# Reading a minibinder interface, mutation by mutation

The target is a DUF4248 domain-containing protein.

Target sequence: MQENEVKKSAITINDYYAKLSKKEKSQILGYLITHYGFRYNTIQQKLTGKSDFNPRDLLVVKTVIKEDLWRSN

Starting binder sequence: GPSIDEIIVAIRMVKDILEEAFNSGEKALDFFQKNKDGIHKEAEDVGVSPELLDEVAAIMGEIFEKIKKLLQ

In silico complex, binder last:
């Protein structure tokens, strides 16, 4: 059950990221890297659906998106 | 000039590239030049100008190679 919710949430995140402009993509990537210490290749692959989210990373990214935290930079 | 986010992403992209070059045993700048078109395309896809990426790669690559010589 939790694994299905992780996949559903990851698909929503992947769709959100895909719709961002190129400038917005650098902005959200920069935010995640500086505030949560993600390695660039790791987070880029998760946001584009090339790699799976673990539950901790999923919670972080969902919260950042839900609360629009990356847009206030 | 580039945004702070663009600079941060450029630095972290170059860091990953340098790690890959190190693991392959290649000189950093040779690795970058061999893969330049793909690296530039990825940079553009995430909003990082290829010119900024090249500048960051030149700076970080030179530092990285000098540090490697100190370890020999």
């Amino acid at each position: 059950m939790q694994e299905n919710e992780v996949k559903k949430s990851a698909i929503t995140i992947n769709d959100y990221y895909a719709k961002l402009s190129k400038k917005e993509k650098s902005q959200i990537l920069g935010y995640l890297i500086t505030h949560y210490g993600f390695r660039y290749n790791t987070i880029q692959q998760k946001l584009t659906g090339k790699s799976d989210f673990n539950p901790r990373d999923l919670l972080v990214v969902k919260t950042v998106i839900k609360e629009d935290l990356w847009r206030s930079n | 000039g580039p945004s702070i986010d663009e600079i941060i992403v450029a630095i972290r992209m170059v860091k990953d590239i340098l790690e890959e070059a190190f693991n392959s045993g290649e000189k950093a700048l040779d690795f970058f030049q061999k893969n330049k078109d793909g690296i530039h395309k990825e940079a553009e896809d995430v909003g990082v100008s290829p010119e900024l990426l090249d500048e960051v790669a030149a700076i970080m690559g030179e530092i990285f190679e000098k540090i490697k010589k100190l370890l020999q």

Nothing here is measured: every structure and every effect on binding is a computed prediction.

## Binder position 5 and helix 3

Does the binder mutation D5H improve binding to the target?

Prediction: No, it makes binding worse. Binder D5, on helix 1, rests against target Q27. Histidine replaces its small, negatively charged side chain with a larger, mostly neutral ring. The variant has no reliable modelled position on the target, so either size or charge could be responsible. The starting sequence remains the incumbent, meaning the best design so far.

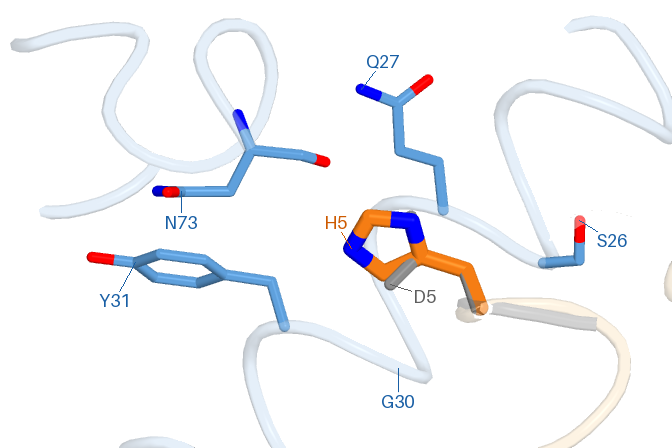
D5H with target S26, Q27, G30, Y31 and N73, showing the old side chain in gray, the new one in orange and target residues in blue. Dashes in these pictures mark polar contacts in a single prediction; the text follows the consensus of the predictions, so the two can differ.

Does F64Y give the target a stronger partner than the incumbent?

Prediction: No, an equivalent one. The mutation adds a hydroxyl to an aromatic ring on binder helix 3. Neither ring keeps a steady contact with the target, and the mutation is set aside.

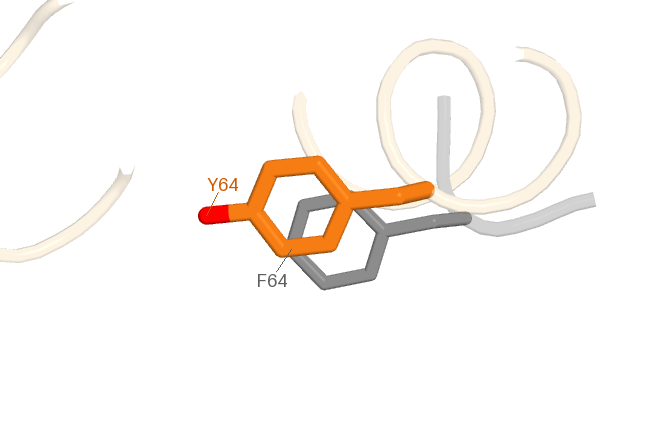
F64Y, with no target residue close enough to draw.

Do D5F and E42D together affect how the binder binds?

Prediction: They seem to, and binding weakens. Binder D5 lies against target Q27, while binder E42, on helix 2, both touches and hydrogen-bonds to target Y40. The new contacts are uncertain. Phenylalanine may suit position 5 poorly, or the shorter aspartate may struggle to reach Y40, but this design cannot separate the two.

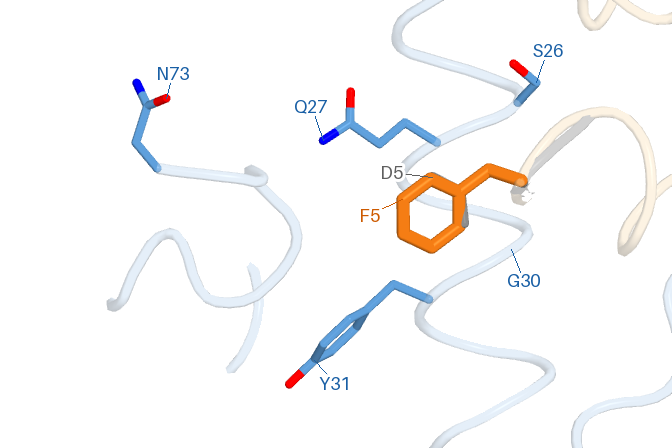
D5F with target S26, Q27, G30, Y31 and N73.

## At and away from target Y40

Does pairing D16P with E42K improve binding?

Prediction: No, binding gets worse. Binder D16 forms a salt bridge with target R39 and hydrogen-bonds to both the backbone and side chain of target N41. Proline cannot offer those interactions and tends to disrupt helices, while lysine reverses the charge of binder E42 beside target Y40. Either could hurt, though the variant cannot be placed with confidence.

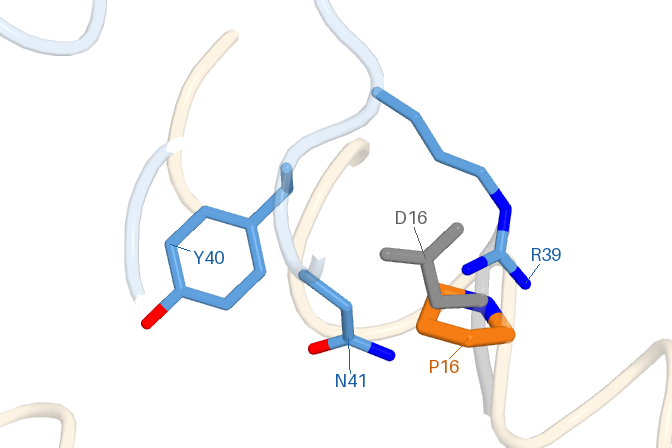
D16P laid onto the earlier design's pose, with target R39, Y40 and N41.

Does A57I make the binder a stronger partner?

Prediction: No, about an equal one. Binder A57 sits on helix 3 without a lasting target contact. The bound arrangement with the bulkier isoleucine is uncertain, so contacts say little about this tie. The incumbent stays.

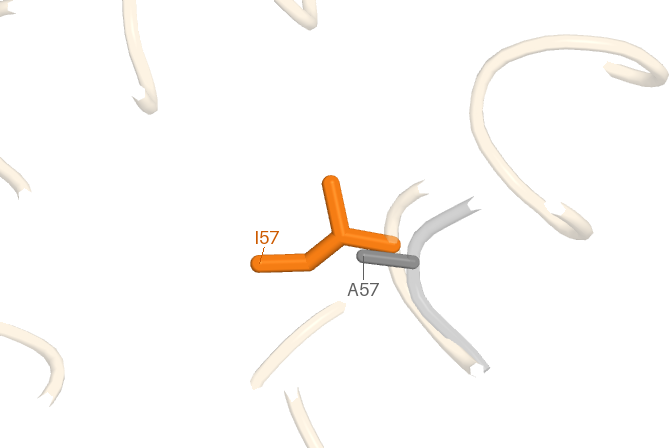
A57I, with no target residue within drawing distance.

Do A21K and L29M together affect binding?

Prediction: They seem to, and binding improves. Binder positions 21 and 29, on helices 1 and 2, make no steady target contact before or after the change. Elsewhere, binder D16 loses its hydrogen bond to the side chain of target N41. These contacts do not explain the gain, and neither mutation can be credited alone. Both carry forward in the new incumbent.

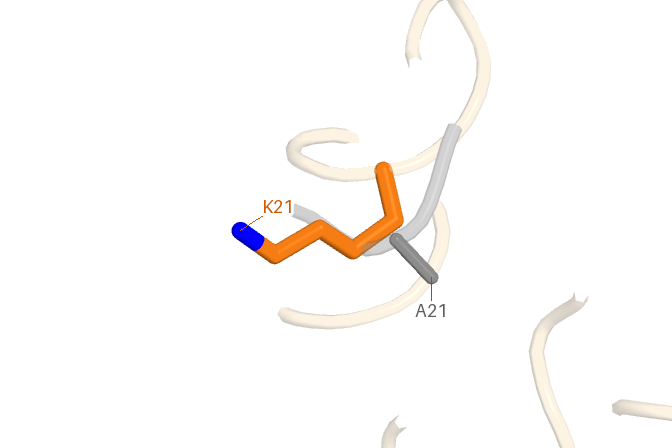
A21K, with no target residue near enough to show.

Does combining M13I and D45S improve binding?

Prediction: No, it makes binding far worse. Binder M13 lies against target Y40, and binder D45 grazes target K22 and K25. No dependable complex emerges for the variant. Branched isoleucine may fit the tyrosine less well than flexible methionine, and serine gives up a negative charge near the lysines. Their shares of the loss are unknown.

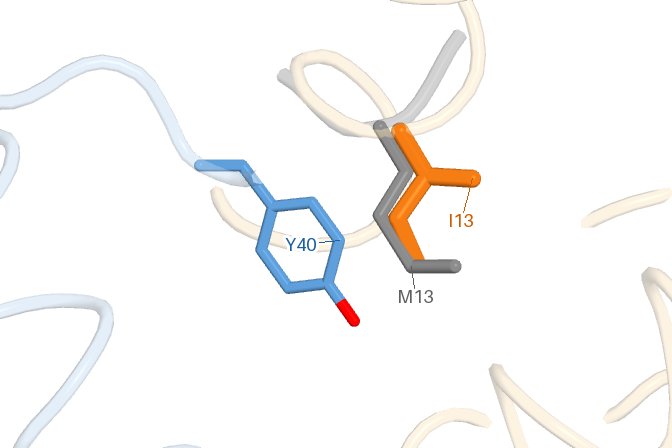
M13I with target Y40.

## The rim near target S26 and K22

Does E6S offer the target a stronger partner than the incumbent?

Prediction: No, a weaker one. Binder E6, on helix 1, only brushes target S26, and serine does the same, so the contacts leave the loss unexplained. One possibility is that serine supports the helix less well than glutamate.

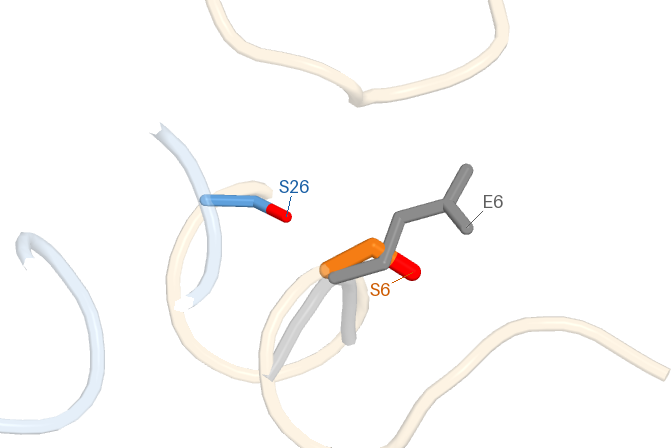
E6S with target S26.

Does E44M change how well the binder holds the target?

Prediction: It appears to, and binding weakens. Binder E44, on helix 2, makes only glancing contact with target K22. Where methionine would sit is unclear, but removing a negative charge near a lysine could cost an attraction that needs no tight packing.

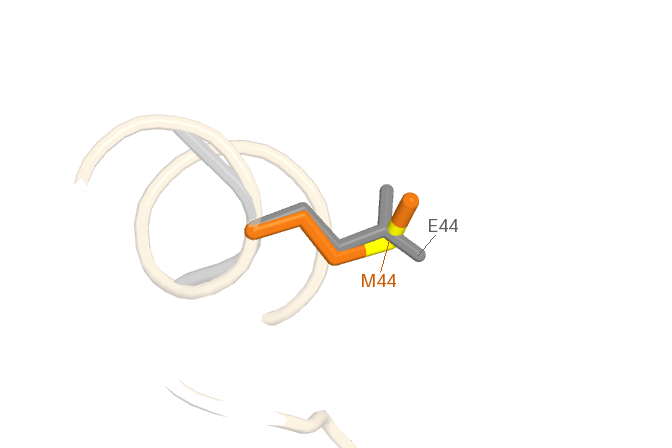
E44M, with no target residue close enough to draw.

## The contacts with target T34, Y40 and N41

Do I8T and E42D together improve binding?

Prediction: No, they make it worse. Binder I8 nestles against target T34, whereas the smaller, more polar threonine only skims target G30, I33 and T34. Shortening binder E42 to aspartate loses the hydrogen bond to target Y40 and leaves only a faint contact. That bond seems to need glutamate's reach, although both mutations may contribute to the outcome.

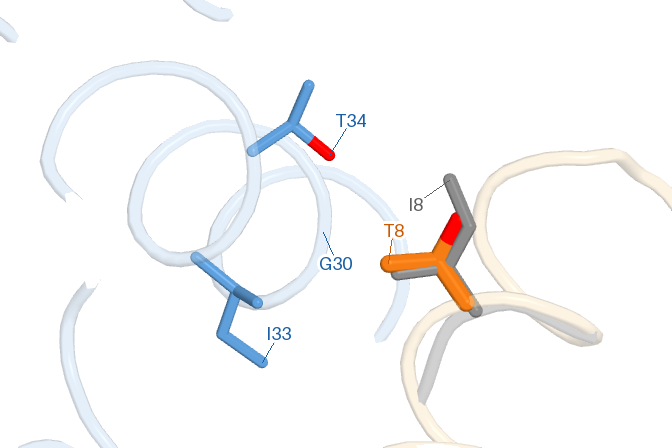
I8T with target G30, I33 and T34.

Does the combination of E42K and V46A make a stronger partner?

Prediction: No, a much weaker one. Both mutations alter helix 2. Binder E42 hydrogen-bonds to target Y40, while binder V46 meets target L29 and shares a backbone-to-backbone hydrogen bond with target S26. The variant's placement is unreliable. Lysine's side chain cannot accept a hydrogen bond and alanine offers less hydrophobic surface, so both side-chain contacts plausibly suffer.

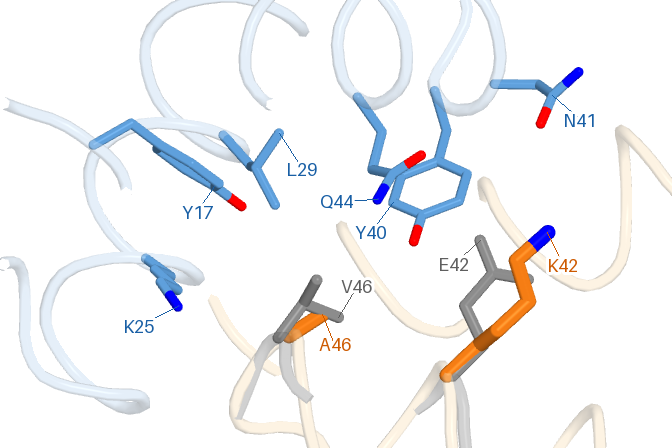
V46A and E42K laid onto the earlier design's pose, with target residues including K25, L29, Y40 and N41.

Does D16S affect binding?

Prediction: It seems to, and binding weakens. In the current incumbent, binder D16 hydrogen-bonds to the backbone of target Y40 and N41. Serine bonds to the N41 side chain instead. A short, neutral hydroxyl is apparently a poor substitute for a carboxylate that engages the backbone next to positively charged target R39.

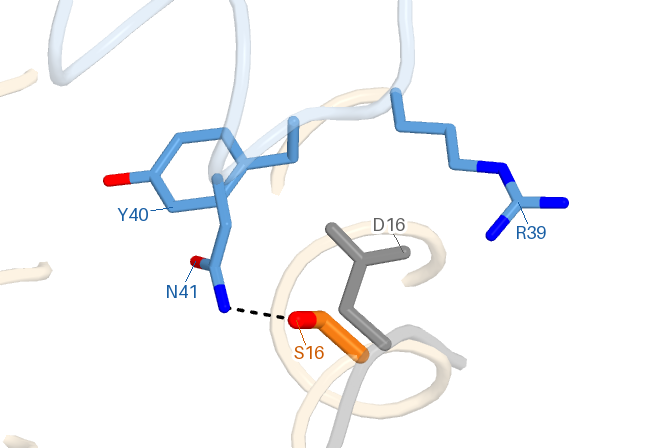
D16S with target R39, Y40 and N41.

Does D16E together with E42G improve binding?

Prediction: No, binding becomes far worse. Glutamate keeps the charge of binder D16 but adds length, which may spoil its bonds to the backbone of target Y40 and N41. Glycine removes the side chain that binder E42 presents to Y40 and may loosen helix 2. With no trustworthy complex to inspect, both explanations remain inferences.

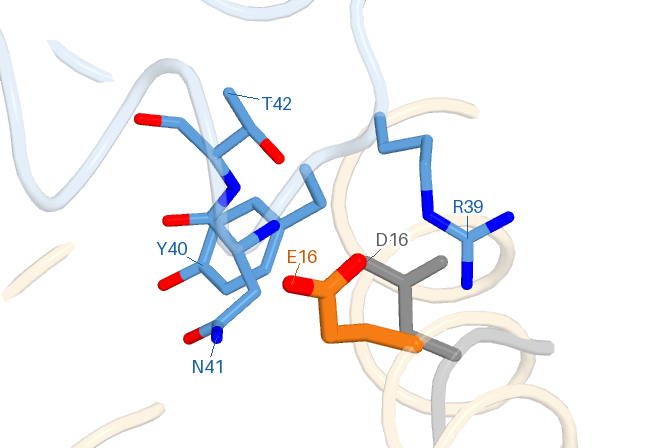
D16E laid onto the earlier design's pose, with target R39, Y40, N41 and T42.

Does I8H give the target a stronger partner?

Prediction: No, a far weaker one. Binder I8 presses a hydrophobic side chain against target T34, and the histidine variant finds no convincing position. A flat, polar ring probably fits this stretch of target helix poorly. That would agree with the looser contacts made by polar threonine at the same position.

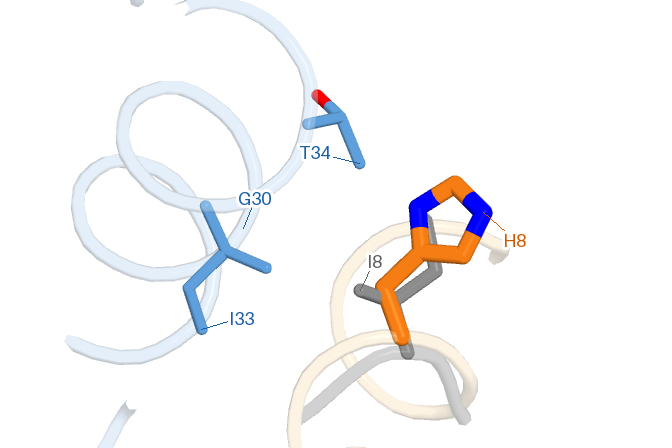
I8H with target G30, I33 and T34.

## Binder position 12 and helix 3

Does R12V affect how the binder binds?

Prediction: It appears to, and binding weakens. Binder R12, on helix 1, lies along target I33 and hydrogen-bonds to the backbone of target F38. Valine's side chain cannot make that bond and puts branched bulk close to the helix, though its actual contacts are unresolved.

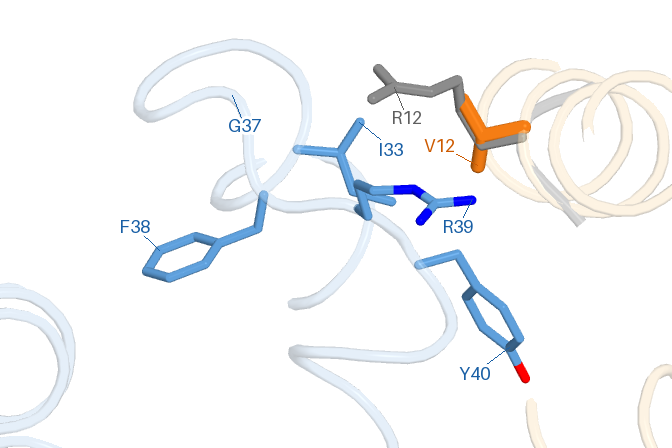
R12V with target I33, G37, F38, R39 and Y40.

Does R12G improve binding to the target?

Prediction: Yes. Glycine gives up arginine's contacts with target I33 and F38 and only grazes target Y40. However, binder I8, a helical turn away, gains packing against target G30 and I33. Removing the side chain may let helix 1 settle closer, whereas valine may sacrifice arginine's interactions without freeing enough room. R12G joins A21K and L29M in the incumbent.

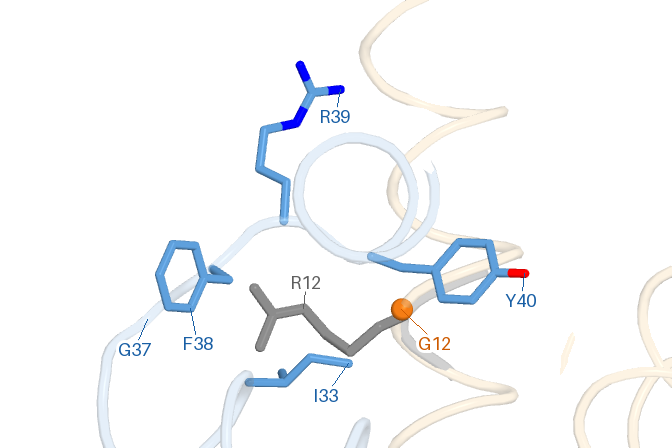
R12G with target I33, G37, F38, R39 and Y40.

On this background, does F64Y make a stronger partner than the incumbent?

Prediction: Yes, a stronger one. Binder position 64 still has no steady target contact with either ring, so the contacts offer no explanation. The same mutation is roughly neutral in the starting sequence, which suggests that its effect depends on the rest of the binder. F64Y is carried forward.

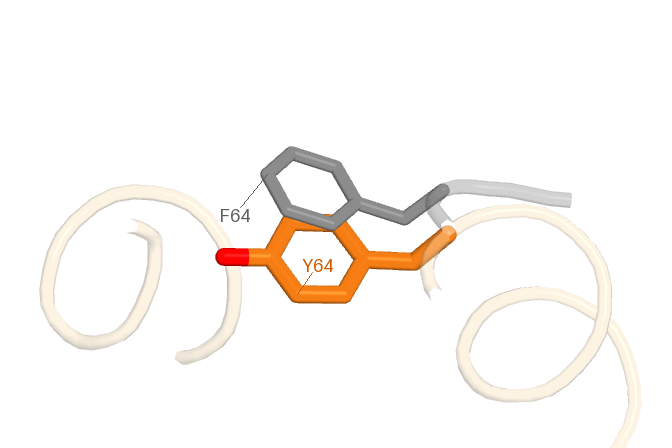
F64Y, with no target residue near enough to show.

## Facing target S26 and Q27

Do D5R and E44H together affect binding?

Prediction: They seem to, and binding weakens. Binder R5 keeps the contact that aspartate makes with target Q27, adds target G30 and Y31, and hydrogen-bonds to the backbone of target W70 and S72. Binder H44 sits against target K22, which glutamate only brushes, and binder S3 gains a hydrogen bond to Q27. Meanwhile, binder I8 loses its packing against G30. The added contacts may not repay that loss or the removal of negative charge, and the incumbent stands.

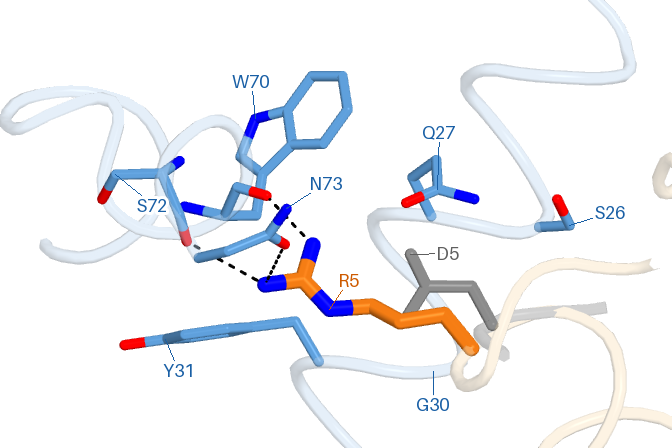
D5R with target residues including Q27, G30, Y31, W70 and S72.

Does V9F improve binding?

Prediction: No, it makes binding much worse. Binder V9, on helix 1, is tucked among target S26, L29 and Y40. Phenylalanine is also hydrophobic but considerably larger, and the variant cannot be reliably positioned. The likely reading is that this space fits valine and is too tight for an aromatic ring.

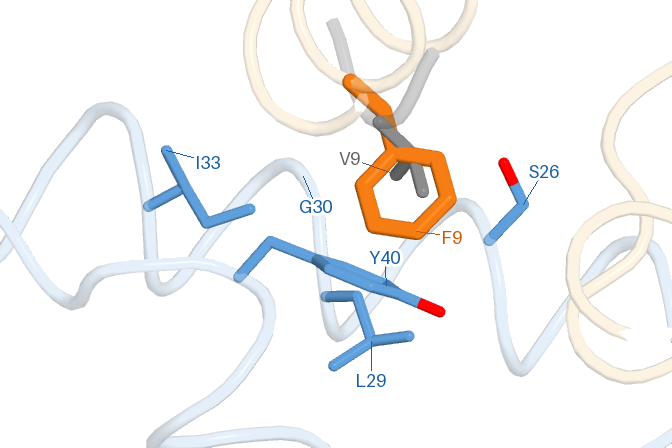
V9F with target S26, L29, G30, I33 and Y40.

## The whole interface

The best design overall carries R12G, A21K, L29M and F64Y. It is predicted to bind far better than the starting design, and its interface is modelled with confidence.

Final binder sequence: GPSIDEIIVAIGMVKDILEEKFNSGEKAMDFFQKNKDGIHKEAEDVGVSPELLDEVAAIMGEIYEKIKKLLQ

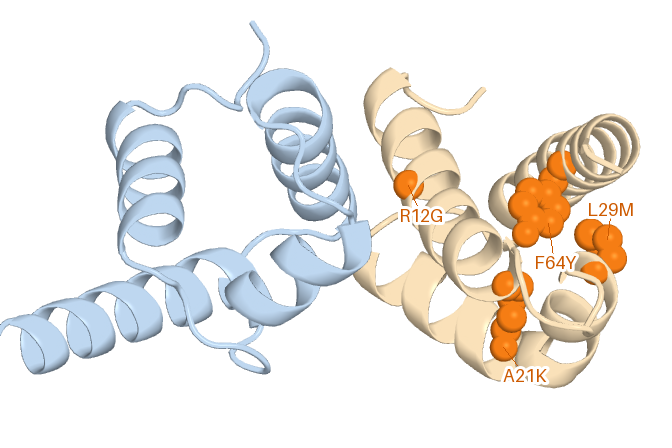
The final complex, with the target in pale blue, the binder in pale orange and the side chains that differ from the start as orange spheres.

The predictions favor a hydrophobic strip along binder helix 1. I8 covers target G30, I33 and T34, compact V9 fits among target S26, L29 and Y40, and M13 also meets Y40. Glycine is preferred over arginine or valine at binder position 12, plausibly because it makes room for I8 to pack.

Around that strip, they favor acidic side chains. Binder D16 and E19 form salt bridges with target R39, although E19 is never varied. D16 also bonds to the backbone of target N41, and binder D5 rests against target Q27. From helix 2, binder E42 supplies a carboxylate long enough to reach target Y40, while binder V46 contributes hydrophobic contact with target L29 and a backbone bond to target S26. The case for keeping M13, E42 and V46 rests on their contacts and on paired mutations only. Binder K21 with M29, and Y64 on the later background, are favored for reasons the contacts do not reveal.

The predictions argue most clearly against histidine at binder position 8 and phenylalanine at position 9. They also discourage trading away the acids at positions 5, 6, 16 and 44, even where their contacts look slight. What they favor for this target is a snug aliphatic patch, bordered by carboxylates of suitable length.